Antibody Fv variants against 2-amino-4-hydroxy-6-hydroxymethyldihydropteridine pyrophosphokinase from Bacteroidales

Target sequence: MVYYINIGSNLGNRLMNLTRAVSAIEKKFGWFELSHHIESEPWGFDSKNRFLNVGMAFISEMQPMEVLAALQEIEASINTEKHRNPDGSYKDRVLDIDIMDVEGIIMDTPELTIPHPHLNDRPFFLEPYNELKNLINNNSL

Starting Fv, numbered sequentially along each chain: VH: QVQLVQSGAEVKKPGSSVKVSCKASGGSFSDYKMHWVRQAPGQGLEWIGRIRPKYGSTNYNQKFKGRATITADKSTSTAYMELSSLRSEDTAVYYCARDLTALGLGFGYWGQGTLVTVSS VL: QIQLTQSPSSLSASVGDRVTITCSASSSVFFMYWYQQKPGKAPKAWIYYTNTLASGVPSRFSGSGSGTDYTLTISSLQPEDFATYYCQQDYGGIYTFGGGTKVEIK

Computed backbone of the complex, before any changes:
Amino acid sequence: MVYYINIGSNLGNRLMNLTRAVSAIEKKFGWFELSHHIESEPWGFDSKNRFLNVGMAFISEMQPMEVLAALQEIEASINTEKHRNPDGSYKDRVLDIDIMDVEGIIMDTPELTIPHPHLNDRPFFLEPYNELKNLINNNSL
Amino acid sequence: QVQLVQSGAEVKKPGSSVKVSCKASGGSFSDYKMHWVRQAPGQGLEWIGRIRPKYGSTNYNQKFKGRATITADKSTSTAYMELSSLRSEDTAVYYCARDLTALGLGFGYWGQGTLVTVSS
Amino acid sequence: QIQLTQSPSSLSASVGDRVTITCSASSSVFFMYWYQQKPGKAPKAWIYYTNTLASGVPSRFSGSGSGTDYTLTISSLQPEDFATYYCQQDYGGIYTFGGGTKVEIK
């Protein structure tokens, strides 16, 4: 199954954070392809920091919930510093990893919705996803 | 420092094949895409295709699909481009180039070029 | 595949002139890349992802643009800047170059 994921960062050296995440995901799943990264305004957060987002595709025979768990573990290992501002609000996240779509899978559970419910209304998801779809459709895997 | 060193110039007859090599040093070979670009005399740059050496996965310019074959040998840190059914218009300098970063983001390093001349 | 149209194909300019080179894509791309090439030499990376100068590139160079329209600008042309400049894009993992812009001494 082809997995389409999104990796976002709005804190610190954002390109380095994306590169670290890509490397960790590659070590787990092997072969991959990437979209270009894009910069976007903060979405749904009380934050002034701009995001960088990149799309990544890989192949896995693991079930979607197992892949989600592995991605959450990678996300957690990079987000080792969980921060609050002095007033109790959350700081920006170093890294967010989301599953955008899985080829041939439709899921709607409390833990995981495939395709992602906001795939079509978040440009920082849709634009990277469309680039990946073009790349995959133009080439044999 | 990253260096890309290519094989020497070649003279070929129409209908034959050529295989150009590109040996990388000074960095991790398998973690970066390797590209092939050509330039005919007095003309611009033309991308042929690329490989991910770790996986052997390739993409090609549609113009060259069926004629170009890009391969890599991780044990010698060497990429290869083979072009078959050569024609006089394939006379060009052939460059290899490596991505700047593991994320891609432009061709950061270039080989010196290999002149391939196709003539009767 | 996305076609890139560079304009002009050549130009003559004097030292000290402001030079602008344009690159137009047939459809939207995320970034534009620029390479400098001198005769008999391999291209050199000059500008990465639209507006970041490669190491050693003088600050008189700049890049800008988005979507389909991109530019390379030299604020005050110097003798060492006479070369051919190529734009390049890589949307969807398919790479194309512009036709080049030759910058010559007037």

All structures and binding outcomes here are predictions from computed models, not measurements.

1. VH Lys54→Asn / VL Asp90→Trp / VL Tyr91→Arg brought a large predicted loss in complex formation relative to the starting design. VH Lys54 had formed a salt bridge with target Glu26, VL Asp90 had hydrogen-bonded to target His36, and VL Tyr91 had rested against target Glu131. The candidate could not be placed reliably on the target, so its new contacts were unknown.

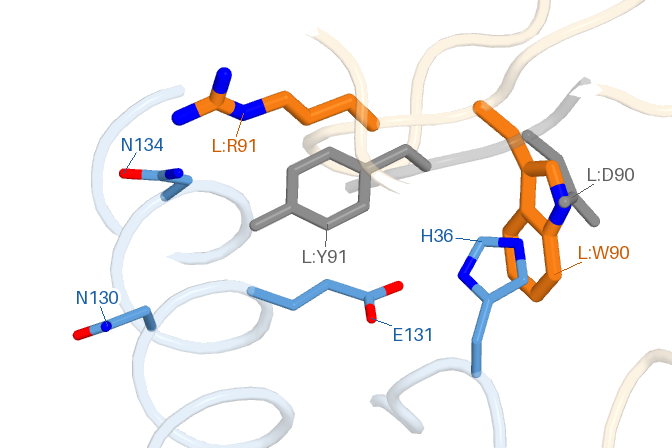
VL Tyr91→Arg / VL Asp90→Trp near target His36 and Glu131, with old side chains gray, new ones orange and target residues blue. The close-ups each come from a single predicted structure, whose polar contacts are dashed; only those that persist from model to model count as bonds in the text.

2. Carrying VH Leu103→Met / VL Asp90→His, the Fv was predicted to bind far less readily than the current lead, still the starting design. No dependable complex emerged. Methionine may have fitted target Leu15, Thr19 and Val22 less snugly than branched leucine, or histidine may have disturbed the hydrogen bond to target His36.

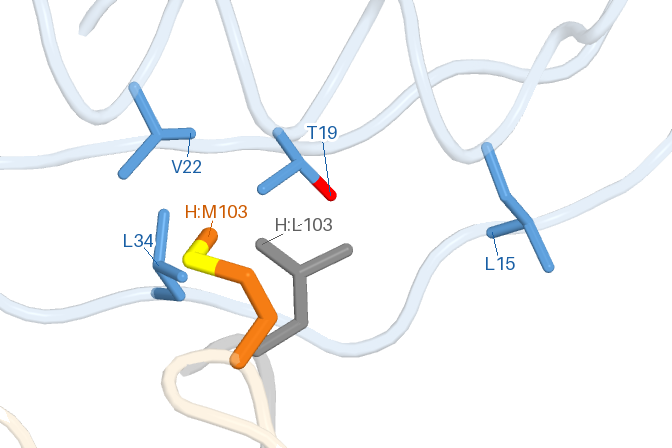
VH Leu103→Met, overlaid on the earlier pose, with target Leu15, Thr19, Val22 and Leu34.

3. Under VH Tyr55→Leu / VH Leu103→Val / VL Tyr33→Arg, modelled binding was far worse, and the pose was uncertain. VH Tyr55 had lain against target Glu26, Gly30 and Trp31, making hydrogen bonds to Glu26 and the Gly30 backbone that a leucine side chain cannot supply. Valine shortened VH 103, while arginine added charge where VL Tyr33 had only grazed target His36.

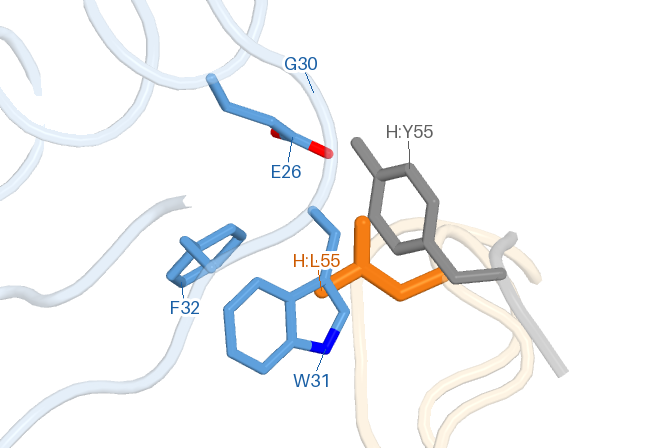
VH Tyr55→Leu, overlaid on the earlier pose, with target Glu26, Gly30, Trp31 and Phe32.

4. Within the Fv, VL Phe31→His / VL Gly92→Asn decreased predicted affinity. VL His31 traded packing against target His36 and His37 for a hydrogen bond to the His37 backbone. VL Asn92 kept the backbone bond to target Glu131 and added packing there and on Asn134, while VL Phe30 lost its Glu131 contact. The lost aromatic packing may have outweighed the additions, which included a bond from VH Arg50 to target Asn139.

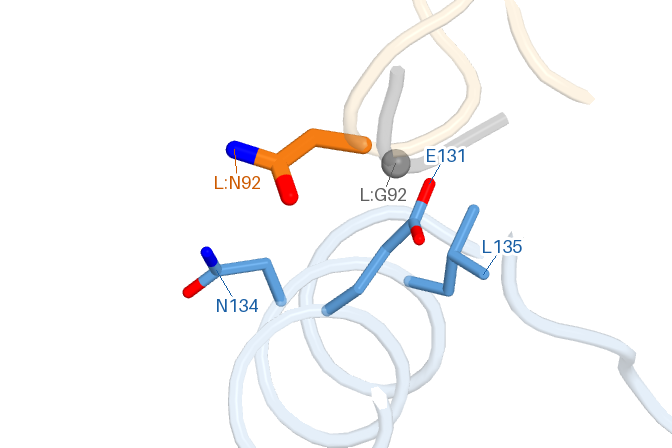
VL Gly92→Asn beside target Glu131, Asn134 and Leu135.

5. After VH Tyr55→Asn / VL Phe30→Lys, the Fv was expected to bind much more loosely. VL Phe30 had spanned target His36, Ile38, Glu127 and Glu131. Lysine could in principle pair with those glutamates, but no credible pose supported that. Removing two well-packed aromatic rings plausibly cost too much contact surface.

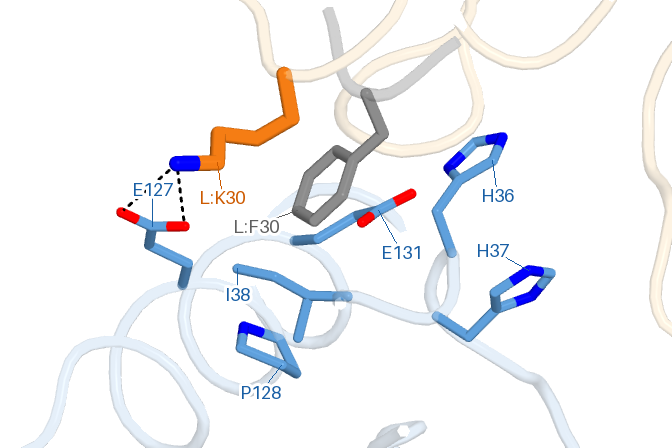
VL Phe30→Lys among target His36, Ile38, Glu127 and Glu131.

6. For VH Arg52→Ile / VH Leu103→Asn, the computed consequence was a large loss of binding, with no settled pose. VH Arg52 had packed against target Phe32, bonded to its backbone and formed a salt bridge with target Glu33. Isoleucine can make neither polar interaction, and asparagine probably suited the largely nonpolar patch around target Leu15 and Val22 poorly.

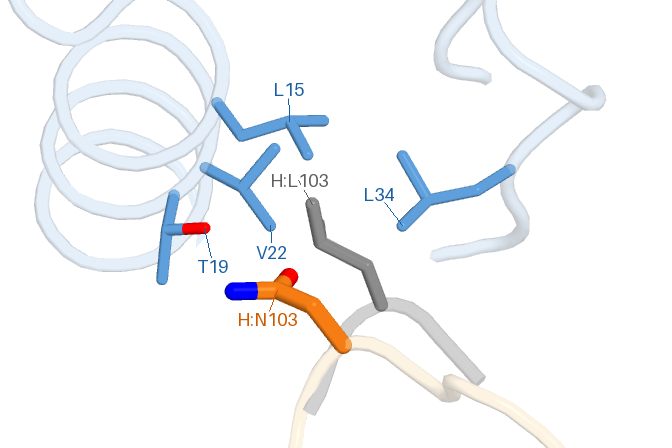
VH Leu103→Asn, overlaid on the earlier pose, with target Leu15, Thr19, Val22 and Leu34.

7. With VH Arg50→Lys / VH Tyr55→Arg / VH Leu103→Phe, the Fv was predicted to engage the target far less readily. Lysine retained the charge that had paired with target Glu33, and phenylalanine kept VH 103 hydrophobic, but both altered shape, and VH 55 lost its ring. The model was too uncertain to separate these effects.

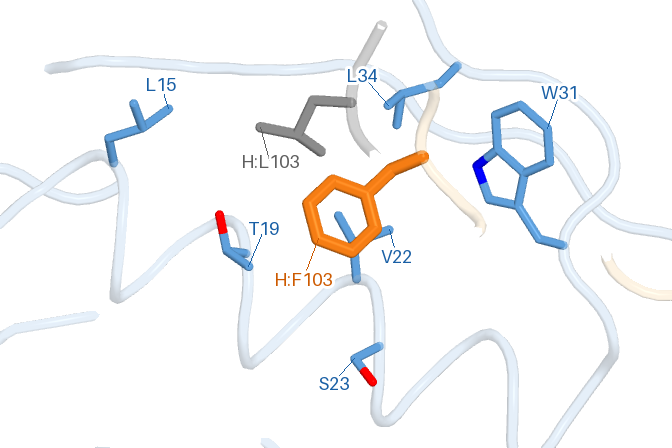
VH Leu103→Phe near target Leu15, Thr19, Val22 and Trp31.

8. Under VH Tyr55→Asp / VH Leu100→Tyr / VL Phe30→Tyr, predicted binding was much worse, again without a reliable complex. Aspartate put negative charge at a position that had faced target Glu26, a plausible source of repulsion. VH Leu100 had made no consistent target contact, and VL 30 gained only a hydroxyl, though neither mutation was tested alone.

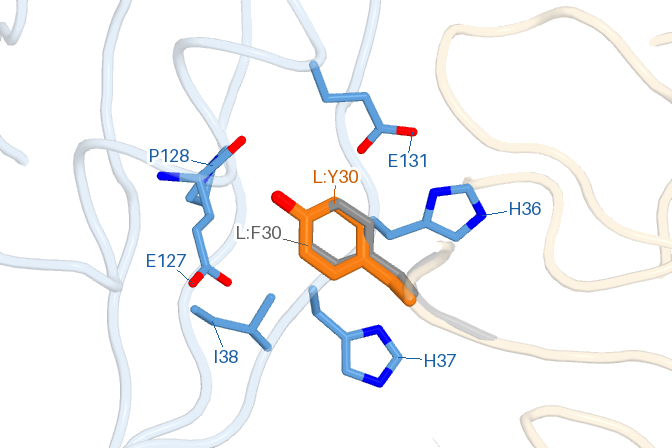
VL Phe30→Tyr, overlaid on the earlier pose, with target His36, Ile38, Glu127 and Glu131.

9. The VH Ala102→Ile / VL Asp90→Asn pair greatly increased predicted affinity, and this candidate became the current lead. VH Ala102 had scarcely reached target Leu34, whereas isoleucine packed against target Phe32, presumably burying more nonpolar surface. VL Asn90 preserved the hydrogen bond and packing with target His36 while shedding a negative charge, which may have suited this glutamate-rich site.

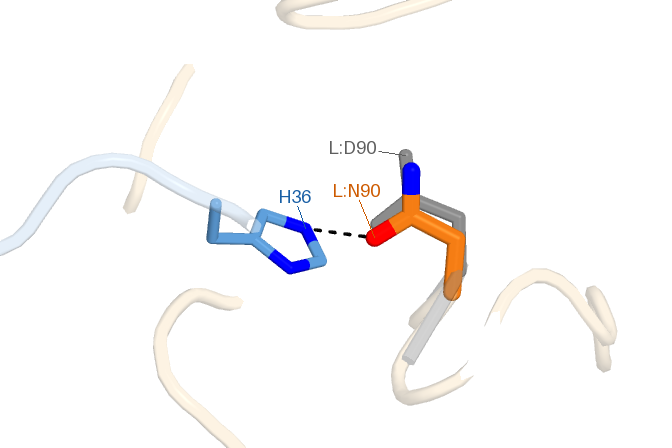
VL Asp90→Asn beside target His36.

10. After VH Ser57→Arg / VL Tyr49→Leu / VL Gly93→Asp, the Fv was expected to bind more loosely than the new lead. VH Ser57 had contacted target Leu141 and VL Tyr49 target His37, but their replacements made only glancing contacts. VL Asp93 packed against target His36 yet sat close to Glu131, probably repelling it. Hydrogen bonds from VH Arg52, Tyr55 and Thr58 also disappeared, and extra packing by VH Leu103 and Leu105 apparently did not compensate.

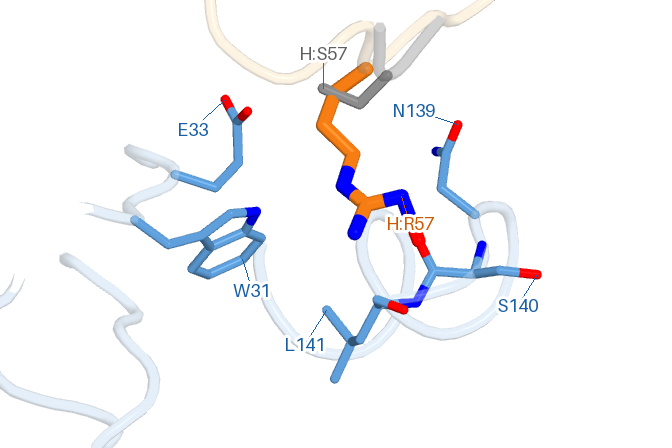
VH Ser57→Arg near target Trp31, Glu33, Asn139 and Leu141, with the old binder overlaid on the new pose.

11. VL Phe31→His / VL Asn90→Asp / VL Gly92→Glu made little difference to predicted complex formation and was not carried forward. VL His31 bonded to the target His37 backbone, VL Glu92 bonded to target Asn134, and VL Asp90 still held target His36. However, VH Arg52 lost its backbone bond to target Phe32 and its Glu33 salt bridge. Tolerance of the restored aspartate hinted that VH Ile102 mattered more in candidate 9, although the accompanying mutations could have masked a cost.

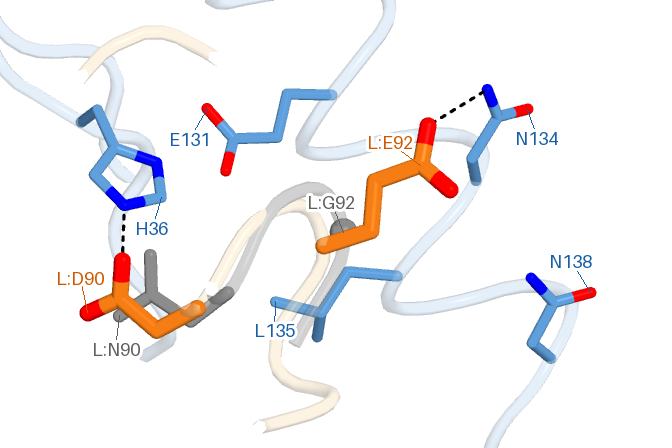
VL Gly92→Glu / VL Asn90→Asp near target His36, Glu131 and Asn134.

12. Bearing VL Phe30→Tyr / VL Phe31→His, the Fv was predicted to bind about as before, so the current lead stayed. VL Tyr30 retained the ring's packing and added a bond to the target Glu127 backbone. VL His31 kept contact with target His36 and exchanged His37 packing for a backbone bond. The new bonds brought no evident net benefit, but VL Tyr30 now seemed a less likely cause of the loss in candidate 8.

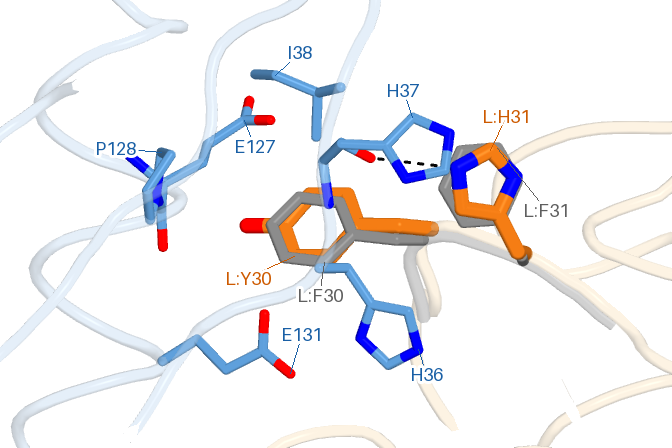
VL Phe30→Tyr / VL Phe31→His with target His36, His37, Ile38 and Glu127.

13. Under VH Arg52→Thr / VH Tyr55→Arg, computed binding was far worse, and no trustworthy pose remained. The original pair had covered target Glu26 and the loop from Gly30 to Glu33. Threonine lacks arginine's reach and charge, and a positive charge at VH 55 apparently could not replace what the two residues had supplied.

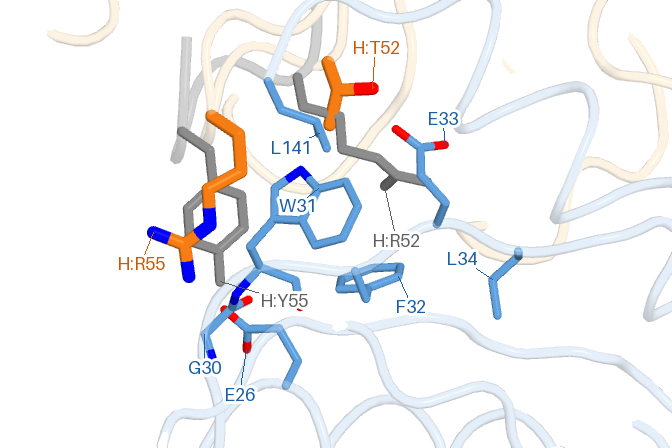
VH Tyr55→Arg / VH Arg52→Thr beside target Glu26, Trp31, Phe32 and Glu33.

14. Within the Fv, VH Arg50→Trp / VL Phe31→Asp left predicted affinity essentially unaltered and was not retained. Tryptophan lay against target Glu33 in place of a salt bridge, and VH Arg52 lost its own bridge to that residue. VH Lys33 paired with the glutamate instead, perhaps compensating. VL Asp31 only brushed target His37, while VL Tyr49 gained contact with target Leu15; the contacts did not fully explain why losing the ring cost so little.

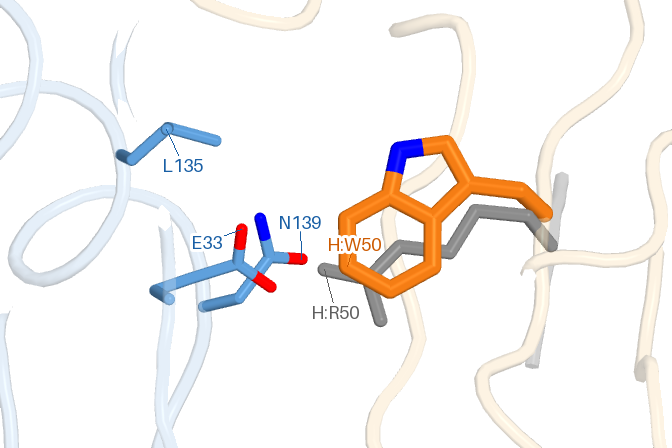
VH Arg50→Trp near target Glu33, Leu135 and Asn139.

15. After VH Ser57→Thr / VH Phe107→Leu / VL Tyr91→Thr, the Fv was predicted to bind more tightly and became the current lead. Where serine had touched target Leu141, VH Thr57 hydrogen-bonded to target Glu33 and packed against it, Leu135 and Asn139, a mixed surface suited to a hydroxyl and a methyl group. VH Thr58 switched its backbone bond from target Ser140 to Asn139, and the VH Leu103 backbone gained one to target His37. VH 107 still made no steady contact, and VL Thr91 gave up packing against target Glu131. VH Thr57 offered the most direct explanation, but its effect was not isolated.

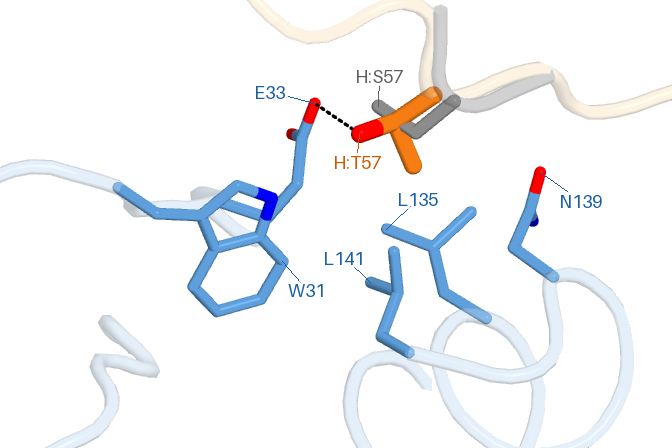
VH Ser57→Thr near target Glu33, Leu135, Asn139 and Leu141, with the old binder overlaid on the new pose.

Candidate 15 was the best overall, with a confidently modelled interface and far better predicted binding than the start. It carried VH Ser57→Thr / VH Ala102→Ile / VH Phe107→Leu / VL Asp90→Asn / VL Tyr91→Thr.

Final sequence: VH: QVQLVQSGAEVKKPGSSVKVSCKASGGSFSDYKMHWVRQAPGQGLEWIGRIRPKYGTTNYNQKFKGRATITADKSTSTAYMELSSLRSEDTAVYYCARDLTILGLGLGYWGQGTLVTVSS VL: QIQLTQSPSSLSASVGDRVTITCSASSSVFFMYWYQQKPGKAPKAWIYYTNTLASGVPSRFSGSGSGTDYTLTISSLQPEDFATYYCQQNTGGIYTFGGGTKVEIK

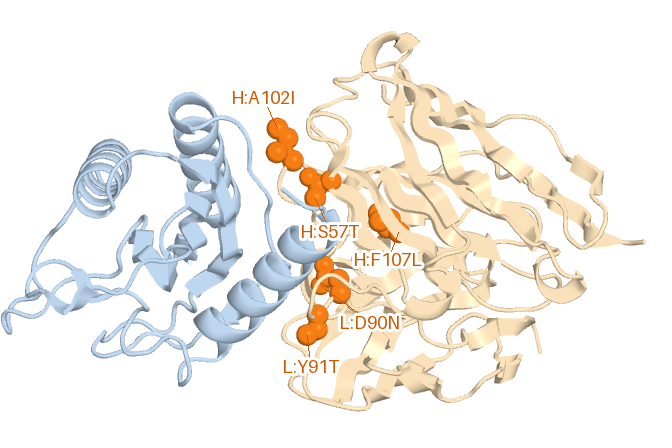
The final complex, with the target pale blue, the Fv pale orange and side chains differing from the start as orange spheres.

The predictions favored a VH surface with positive charge facing target Glu26 and Glu33, supplied by VH Lys54, Arg50 and Arg52, although the partner for Glu33 could vary. They also favored tyrosine at VH 55 against target Gly30 to Phe32, and leucine at VH 103 against the target helix from Leu15 to Val22. Every candidate replacing either fared far worse, though always alongside other mutations. The improved candidates carried a larger aliphatic residue at VH 102 and a neutral amide at VL 90, and the best added a small, branched hydroxyl residue at VH 57.

In VL, the best model placed aromatic residues at 30, 31 and 49 around target His37 to Glu39, with VL 31 accepting polar replacements in some combinations. VL Gly92 and Gly93 bonded through their backbones to target His36 and Glu131. The predictions argued against shortening VH Arg52 or placing aspartate at VH 55 or VL 93 beside target glutamates, and gave no reason to trade aromatic packing for an extra hydrogen bond.